# A nanobody against a bacterial DUF7716 domain-containing protein

The starting design is a nanobody (VHH) that rests all three CDR loops on an acidic, tyrosine-rich face of a bacterial DUF7716 domain-containing protein. Every structure and outcome here is computed, and none has been tested experimentally.

Target sequence: MLQKDHQYHLTDLILAMKQIESRDDNFCLYGEDDIEDKLKIGQQYVIADYPDVDDNDNEIYPNIVQMNHLVYLYSGQQFADVIDLALEQKPSATLDDLVNALNYYSEHDDFMDL

Starting design: EVKLVESGGGLVQPGGSLRLSCAASGRRISTYIVGWYRQTPGKQRDLVAGISVFGRTKYGDSVKGRFTISRDNTKNTVYLQMNSLKPEDTAVYYCAAGRRPLFEPETMAYWGQGTQVTVSS

In silico complex, binder last:
């Protein structure tokens, strides 16, 4: 089970999010500001809360995000939706297929055909 | 890379309205903060309005109540609705996108080419 304010390998994130009945998707995925703007196998990413909002509508990001200068990459719900649709199309989808689907969605705001 | 293209500028009389669009391509803009900035000759770019990844908005004091920023992630576009325009609003308006939750011009990663807004009395 994914815990907030923790760092995970992308492969572990994907495996956890394939577990439809046990997963929690109420989180944000954060990572380093990567010029390619792509999720990569072999990289680690942070699971944390959505930002809080103060009385002046300023967003206050979780401490781990602020301290490490991380940027927002994905919502847990969008991550789950991409994984689910990819596996619905291709039950035999590999980790590489799922990473490609996640990155396609980030680039196109549309789901990849598998 | 993100490409930003502004449109909707032009000449308008005081009290009039314009709607600026900032169309993004190359990447989904939904993970970026977006700001509208304006610049008059010889001056720095000033924040007019900004919108966060999560839809929170920020306005410059001189435009608050008159301008509205919005985003449509399905069209990959950010808008600036400008009402009750004044001659002082005359400037080149720029759209910019960034990954950090800061609206200082120095923190923005991508800039459009600008669109001229002229409010003539």
């Amino acid at each position: 089970m994914l815990q907030k304010d923790h760092q995970y390998h992308l492969t572990d994130l994907i495996l956890a999010m394939k577990q439809i009945e046990s997963r929690d998707d109420n989180f944000c995925l954060y990572g380093e500001d990567d010029i390619e703007d792509k999720l990569k196998i072999g990289q680690q990413y942070v699971i944390a809360d959505y930002p809080d909002v103060d009385d002046n509508d300023n967003e206050i990001y979780p401490n781990i995000v602020q301290m490490n200068h991380l940027v927002y990459l994905y919502s847990g719900q969008q991550f789950a939706d991409v994984i689910d649709l990819a596996l619905e199309q291709k039950p035999s989808a590999t980790l590489d297929d799922l990473v490609n689907a996640l990155n396609y969605y980030s680039e196109h705001d549309d789901f990849m055909d598998l | 890379e993100v490409k930003l293209v502004e449109s909707g500028g032009g000449l308008v009389q005081p009290g009039g309205s314009l709607r600026l669009s900032c169309a993004a391509s190359g990447r989904r803009i939904s993970t970026y903060i977006v700001g509208w900035y304006r610049q008059t000759p010889g001056k720095q770019r000033d924040l007019v309005a900004g919108i966060s990844v999560f839809g929170r908005t920020k306005y410059g004091d001189s435009v608050k109540g008159r301008f509205t920023i919005s985003r449509d992630n399905t069209k990959n576009t950010v808008y600036l609705q400008m009402n009750s325009l004044k001659p002082e609003d005359t400037a080149v308006y720029y759209c910019a996108a960034g990954r950090r939750p800061l609206f200082e011009p120095e923190t923005m990663a991508y800039w459009g080419q600008g669109t001229q807004v002229t409010v003539s009395s």

Numbering is sequential along each chain, with no antibody scheme. In CDR1, R27 forms a salt bridge with target E107, while R28 lies along target Y105, S106 and D109. In CDR2, V53 meets target Y72, and F54 nestles among target C28, Y50, P51, Y61 and Y72. In CDR3, R99 pairs with target D37. Each candidate is made from, and compared with, the best design so far, called the parent.

## The target's acidic patches

What happens when R28S in CDR1 and R56G in CDR2 are made together? The pair is computed to be favorable, and this candidate becomes the parent. Binder S28 gives up the arginine's packing, and its backbone hydrogen bond moves from target S106 to E107. Binder G56 only grazes target D57 and E59, losing the salt bridge to D57. Binder R27 trades its bridge to target E107 for a hydrogen bond to S106. This candidate cannot show which mutation deserves the credit.

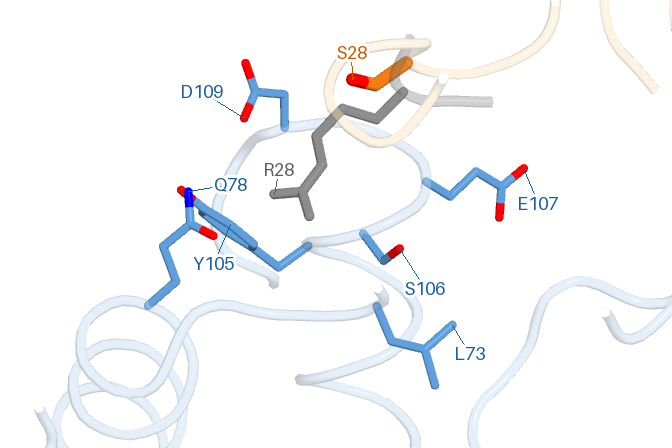
R28S near target Y105, S106, E107 and D109, with the old side chain gray, the new one orange and target residues blue. Throughout, dashed lines are the polar contacts of just the one model drawn; only those that persist from model to model count as bonds in the text.

How does R27T in CDR1 fare alongside F54Y in CDR2? The calculation strongly disfavors them. In the parent, R27 pairs with target D37 and F54 occupies the tyrosine-lined pocket. The candidate has no reliable placement, so the lost charge, the added hydroxyl or both could be responsible.

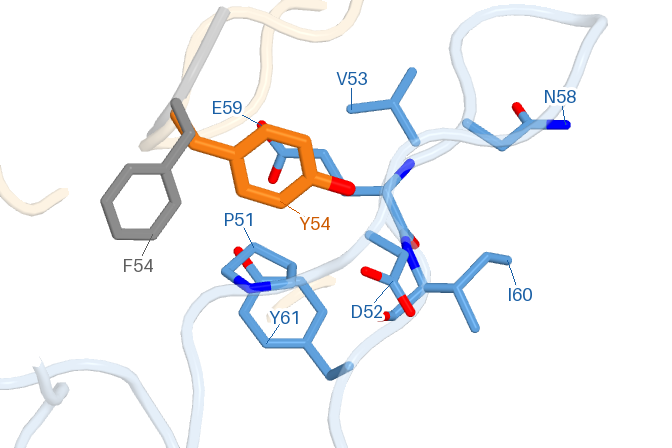
F54Y, overlaid on the parent's pose, near target P51, E59 and Y61.

What does A109R do in CDR3? It gives a much better predicted binder and is carried forward. The alanine has no lasting contact, whereas the arginine forms salt bridges with target D33 and D37 and lies against I35. Reaching this acidic loop appears to outweigh the loss of a hydrogen bond between binder R27 and target S106.

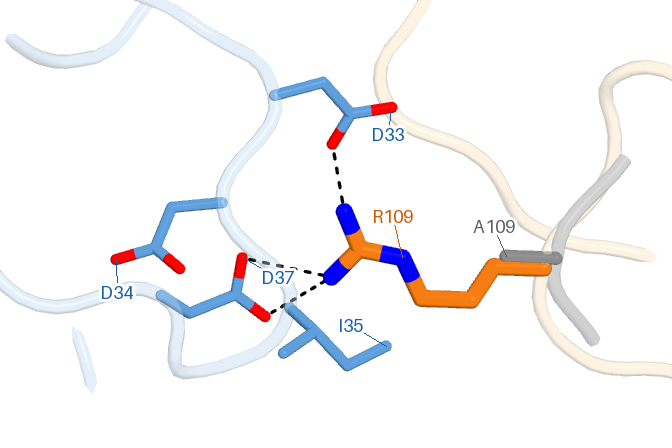
A109R beside target D33, D34, I35 and D37.

What about R27Y in CDR1? This mutation is expected to hurt greatly. The tyrosine still touches target D37, S106 and E107, but the salt bridge to D37 and the hydrogen bond to the S106 backbone disappear. Binder F54 also loses target Y61. Packing seems a poor substitute for positive charge here.

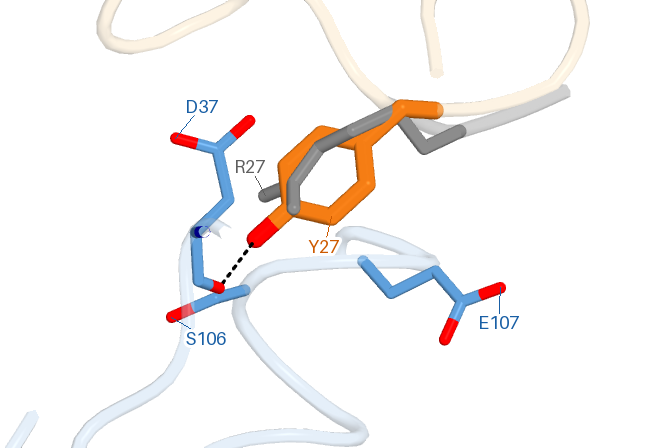
R27Y among target D37, S106 and E107.

Does R100Y in CDR3 change anything? Predicted binding is about the same, and the parent keeps R100. The arginine only brushes the target, while the tyrosine hydrogen-bonds to target H69 and rests against H69 and V71. These added contacts bring no clear benefit.

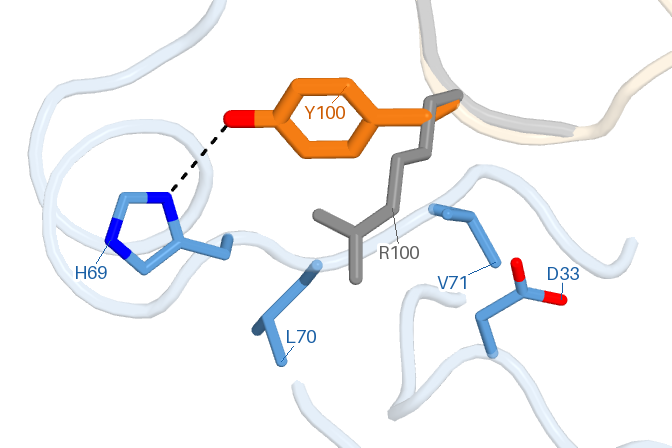
R100Y near target D33, H69, L70 and V71.

## Around target Y72

How does CDR2 take V53P? The mutation is favored by the calculation and joins the parent. Proline leans on target Y72 just as valine does. Elsewhere, binder R27 regains its hydrogen bond to target S106, binder F54 and R99 add contacts with target E59 and L73 respectively, and binder R109 loses its bridge to target D37. Proline restricts the backbone, so it may hold the loop in a suitable shape.

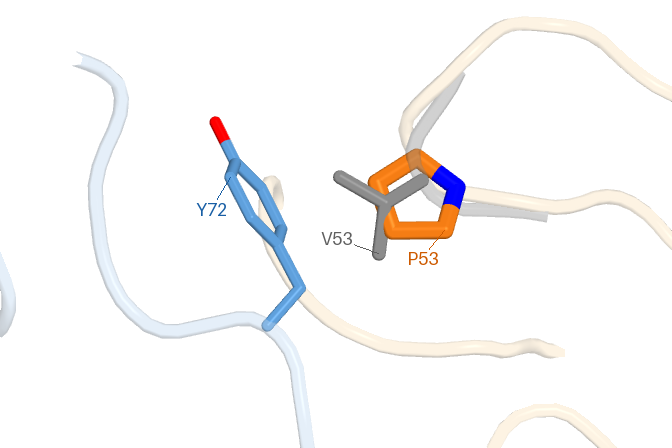
V53P against target Y72.

What follows from F54M, next door? The candidate is a poorer predicted binder. Methionine retains target Y50, P51, E59 and Y72 but no longer reaches C28 or Y61. New polar contacts from binder K58 and R109 do not compensate. A flat aromatic ring probably fills this pocket better than a flexible chain.

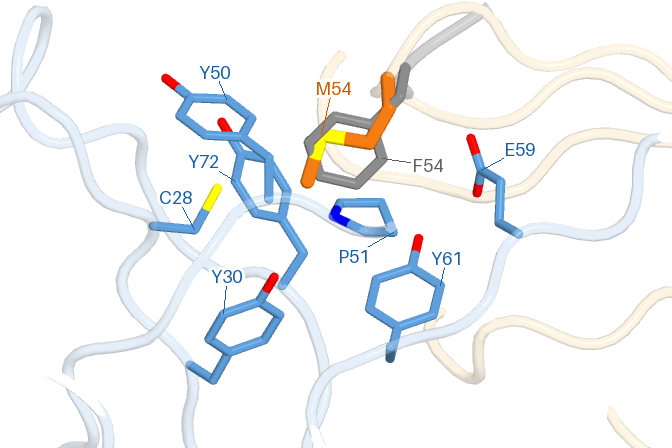
F54M among target C28, Y50, P51, E59, Y61 and Y72.

How does R99V in CDR3 turn out? It is computed to be very unfavorable. The arginine pairs with target D37, lies along V71 and L73, and hydrogen-bonds to the Y72 backbone. The candidate cannot be placed with confidence, plausibly because valine lacks both the reach and the charge for those contacts.

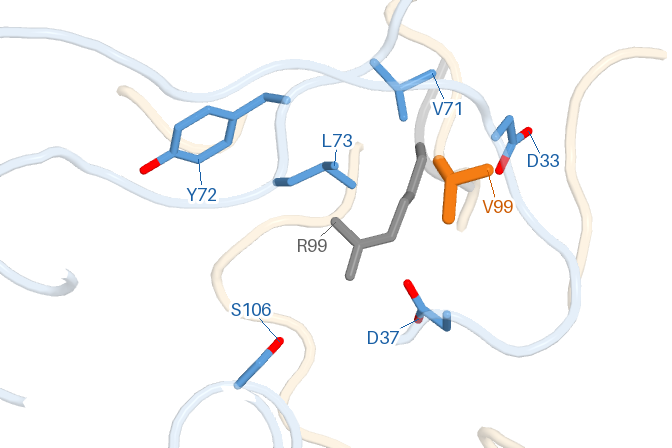
R99V, overlaid on the parent's pose, near target D37, V71, Y72 and L73.

What is the effect of P53K in CDR2? This candidate is expected to be a much weaker binder. Lysine still meets target Y72, but binder F54 loses target Y61 and binder R99 loses target L73, despite gains at binder S28 and R109. A long, charged residue may unsettle the fit that proline supports, even on an acidic target.

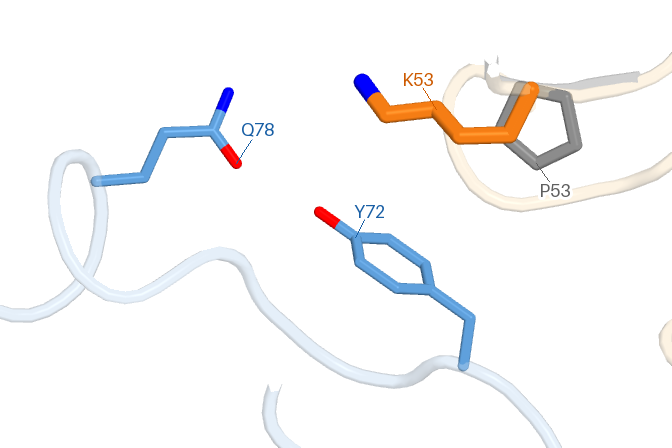
P53K beside target Y72 and Q78.

And P53L at the same position? It is expected to hurt. Leucine keeps the contact with target Y72, and the backbone of binder residues 53 to 55 now hydrogen-bonds to target E59. However, binder S52 loses its own hydrogen bond to that glutamate, and binder F54 loses target C28. Every residue tried here touches the same tyrosine, so compactness and loop shape likely separate them.

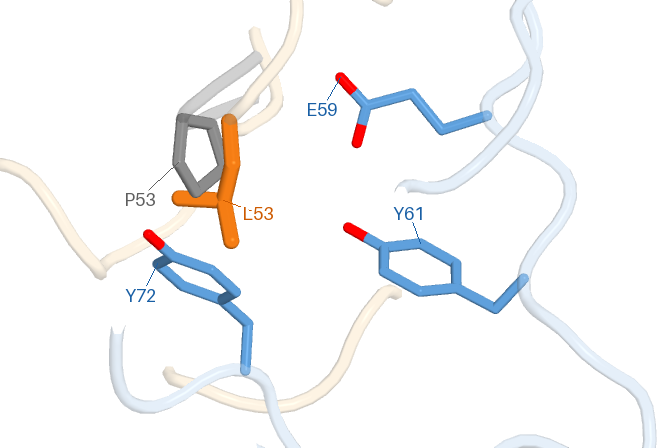
P53L near target E59, Y61 and Y72.

## The loops and their polar partners

What does G98L do at the base of CDR3? The calculation disfavors it. Neither glycine nor leucine holds a contact with the target, so the contacts do not explain the result. The loop may need glycine's small size or backbone freedom.

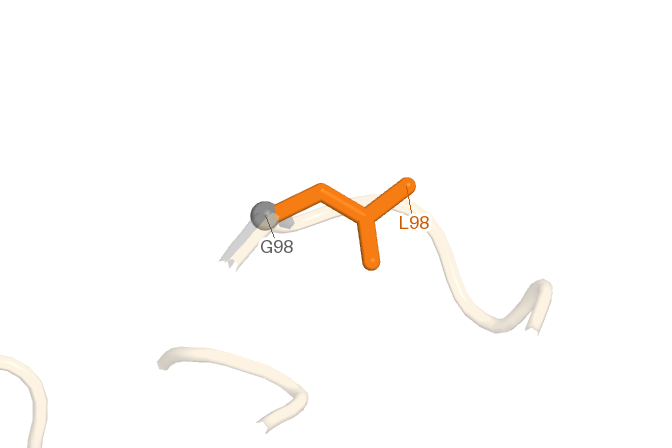
G98L, with no target residue close enough to be drawn.

What comes of combining Y32H in CDR1 with R109A in CDR3? The result is a poorer predicted binder. Binder Y32 hydrogen-bonds to target D37, which histidine scarcely reaches. Alanine gives up the arginine's salt bridge to target D33 and its hydrogen bond to the D34 backbone. The earlier A109R result suggests that losing the arginine contributes, but the effect of Y32H is not isolated.

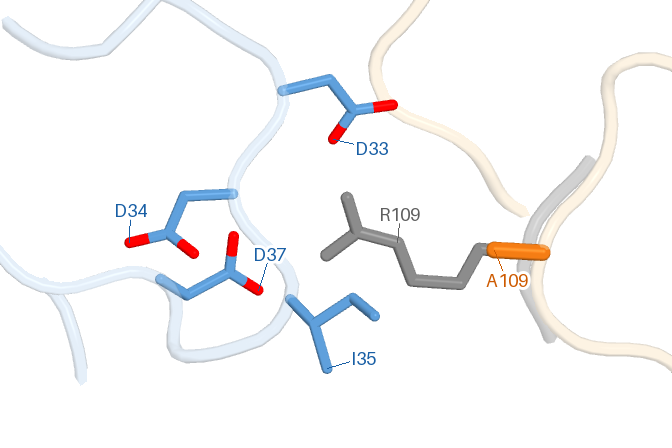
R109A beside target D33, D34, I35 and D37.

How does S52K in CDR2 compare with the parent? It is computed to be highly unfavorable. Serine hydrogen-bonds to target E59, whereas lysine merely rests against it, with no salt bridge despite the opposite charges. Binder F54 also loses target Y61, and new hydrogen bonds elsewhere do not make up the difference. The longer side chain may displace the loop.

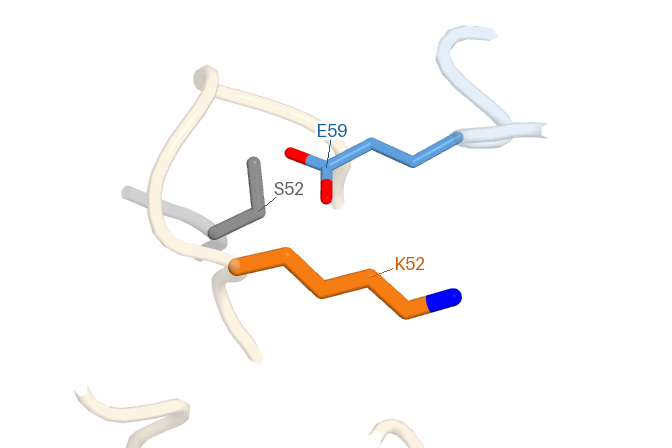
S52K next to target E59.

Does K58N, farther along CDR2, matter? The calculation finds little difference, so the lysine stays. It has no persistent contact, and the asparagine only skims the target's own N58, which is consistent with a position at the edge of the interface.

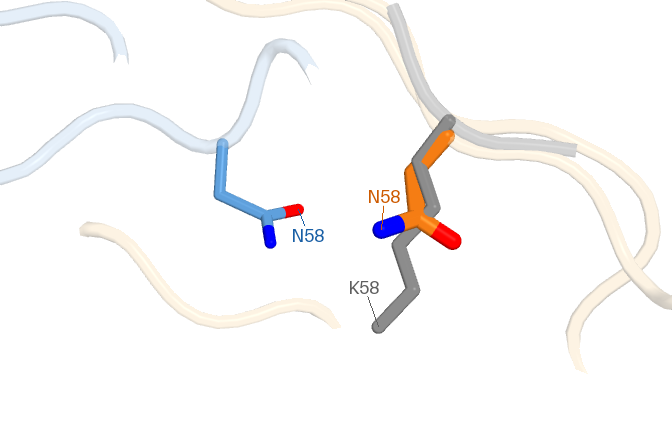
Binder mutation K58N near target N58.

What does R99W bring to CDR3? The candidate is a far poorer predicted binder. No dependable bound arrangement emerges. Tryptophan offers plenty of surface but cannot reproduce the arginine's salt bridge to target D37. Together with R99V, this suggests that hydrophobic contact alone is not enough here.

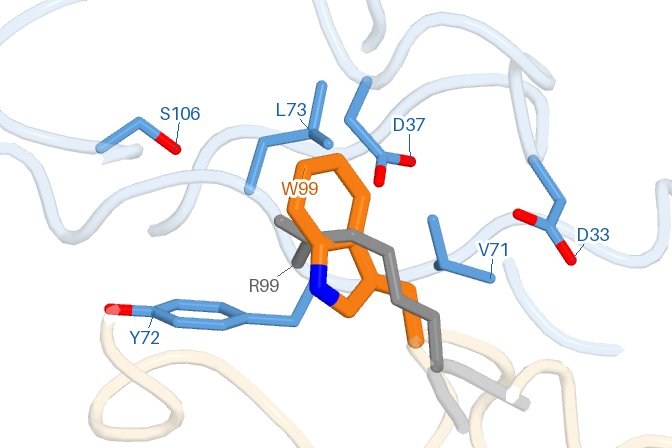
R99W, overlaid on the parent's pose, near target D37, V71, Y72 and L73.

What if S28R restores the original CDR1 residue? The reversal is disfavored by the calculation. Arginine again lies along target Y105, S106 and D109 and adds a salt bridge to D109. Its backbone hydrogen bond shifts from target E107 back to S106, and binder R27 loses its hydrogen bonds to that serine. The small residue at binder position 28 may help by leaving its neighbor better placed.

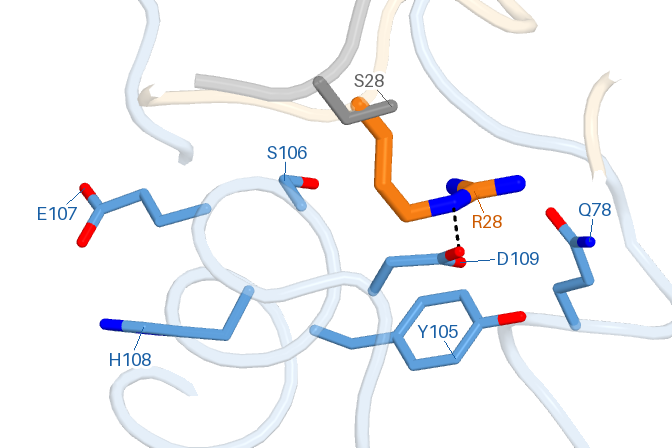
S28R near target Y105, S106, E107 and D109.

## The whole interface

The best design carries R28S, V53P, R56G and A109R. It is a much better predicted binder than the starting design, and its interface is modelled with confidence.

Final design: EVKLVESGGGLVQPGGSLRLSCAASGRSISTYIVGWYRQTPGKQRDLVAGISPFGGTKYGDSVKGRFTISRDNTKNTVYLQMNSLKPEDTAVYYCAAGRRPLFEPETMRYWGQGTQVTVSS

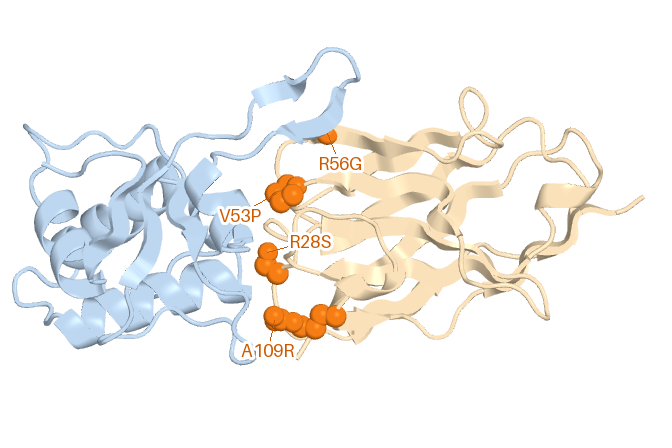
The final complex, with the target pale blue, the binder pale orange and the side chains that differ from the start as orange spheres.

The predictions favor arginines at binder positions 27, 99 and 109, where they reach the target's acidic loop at D33 and D37. Binder Y32 also hydrogen-bonds to that loop. In CDR2 they favor phenylalanine at 54 for the tyrosine-lined pocket, compact proline at 53 against target Y72, and serine at 52 to hydrogen-bond with target E59. Serine is preferred to arginine at binder position 28, and glycine to leucine at 98. Binder G56 bonds to target E59 through its backbone, though its own contribution is untested, and binder positions 58 and 100 tolerate the mutations tried.

The calculations argue against replacing the loop-facing arginines with uncharged residues, swapping the ring at binder position 54 for a flexible chain, or adding bulk at binder positions 28, 52, 53 and 98. Although the target is acidic, positive charge is expected to help only where it reaches a partner without disturbing the neighboring fit.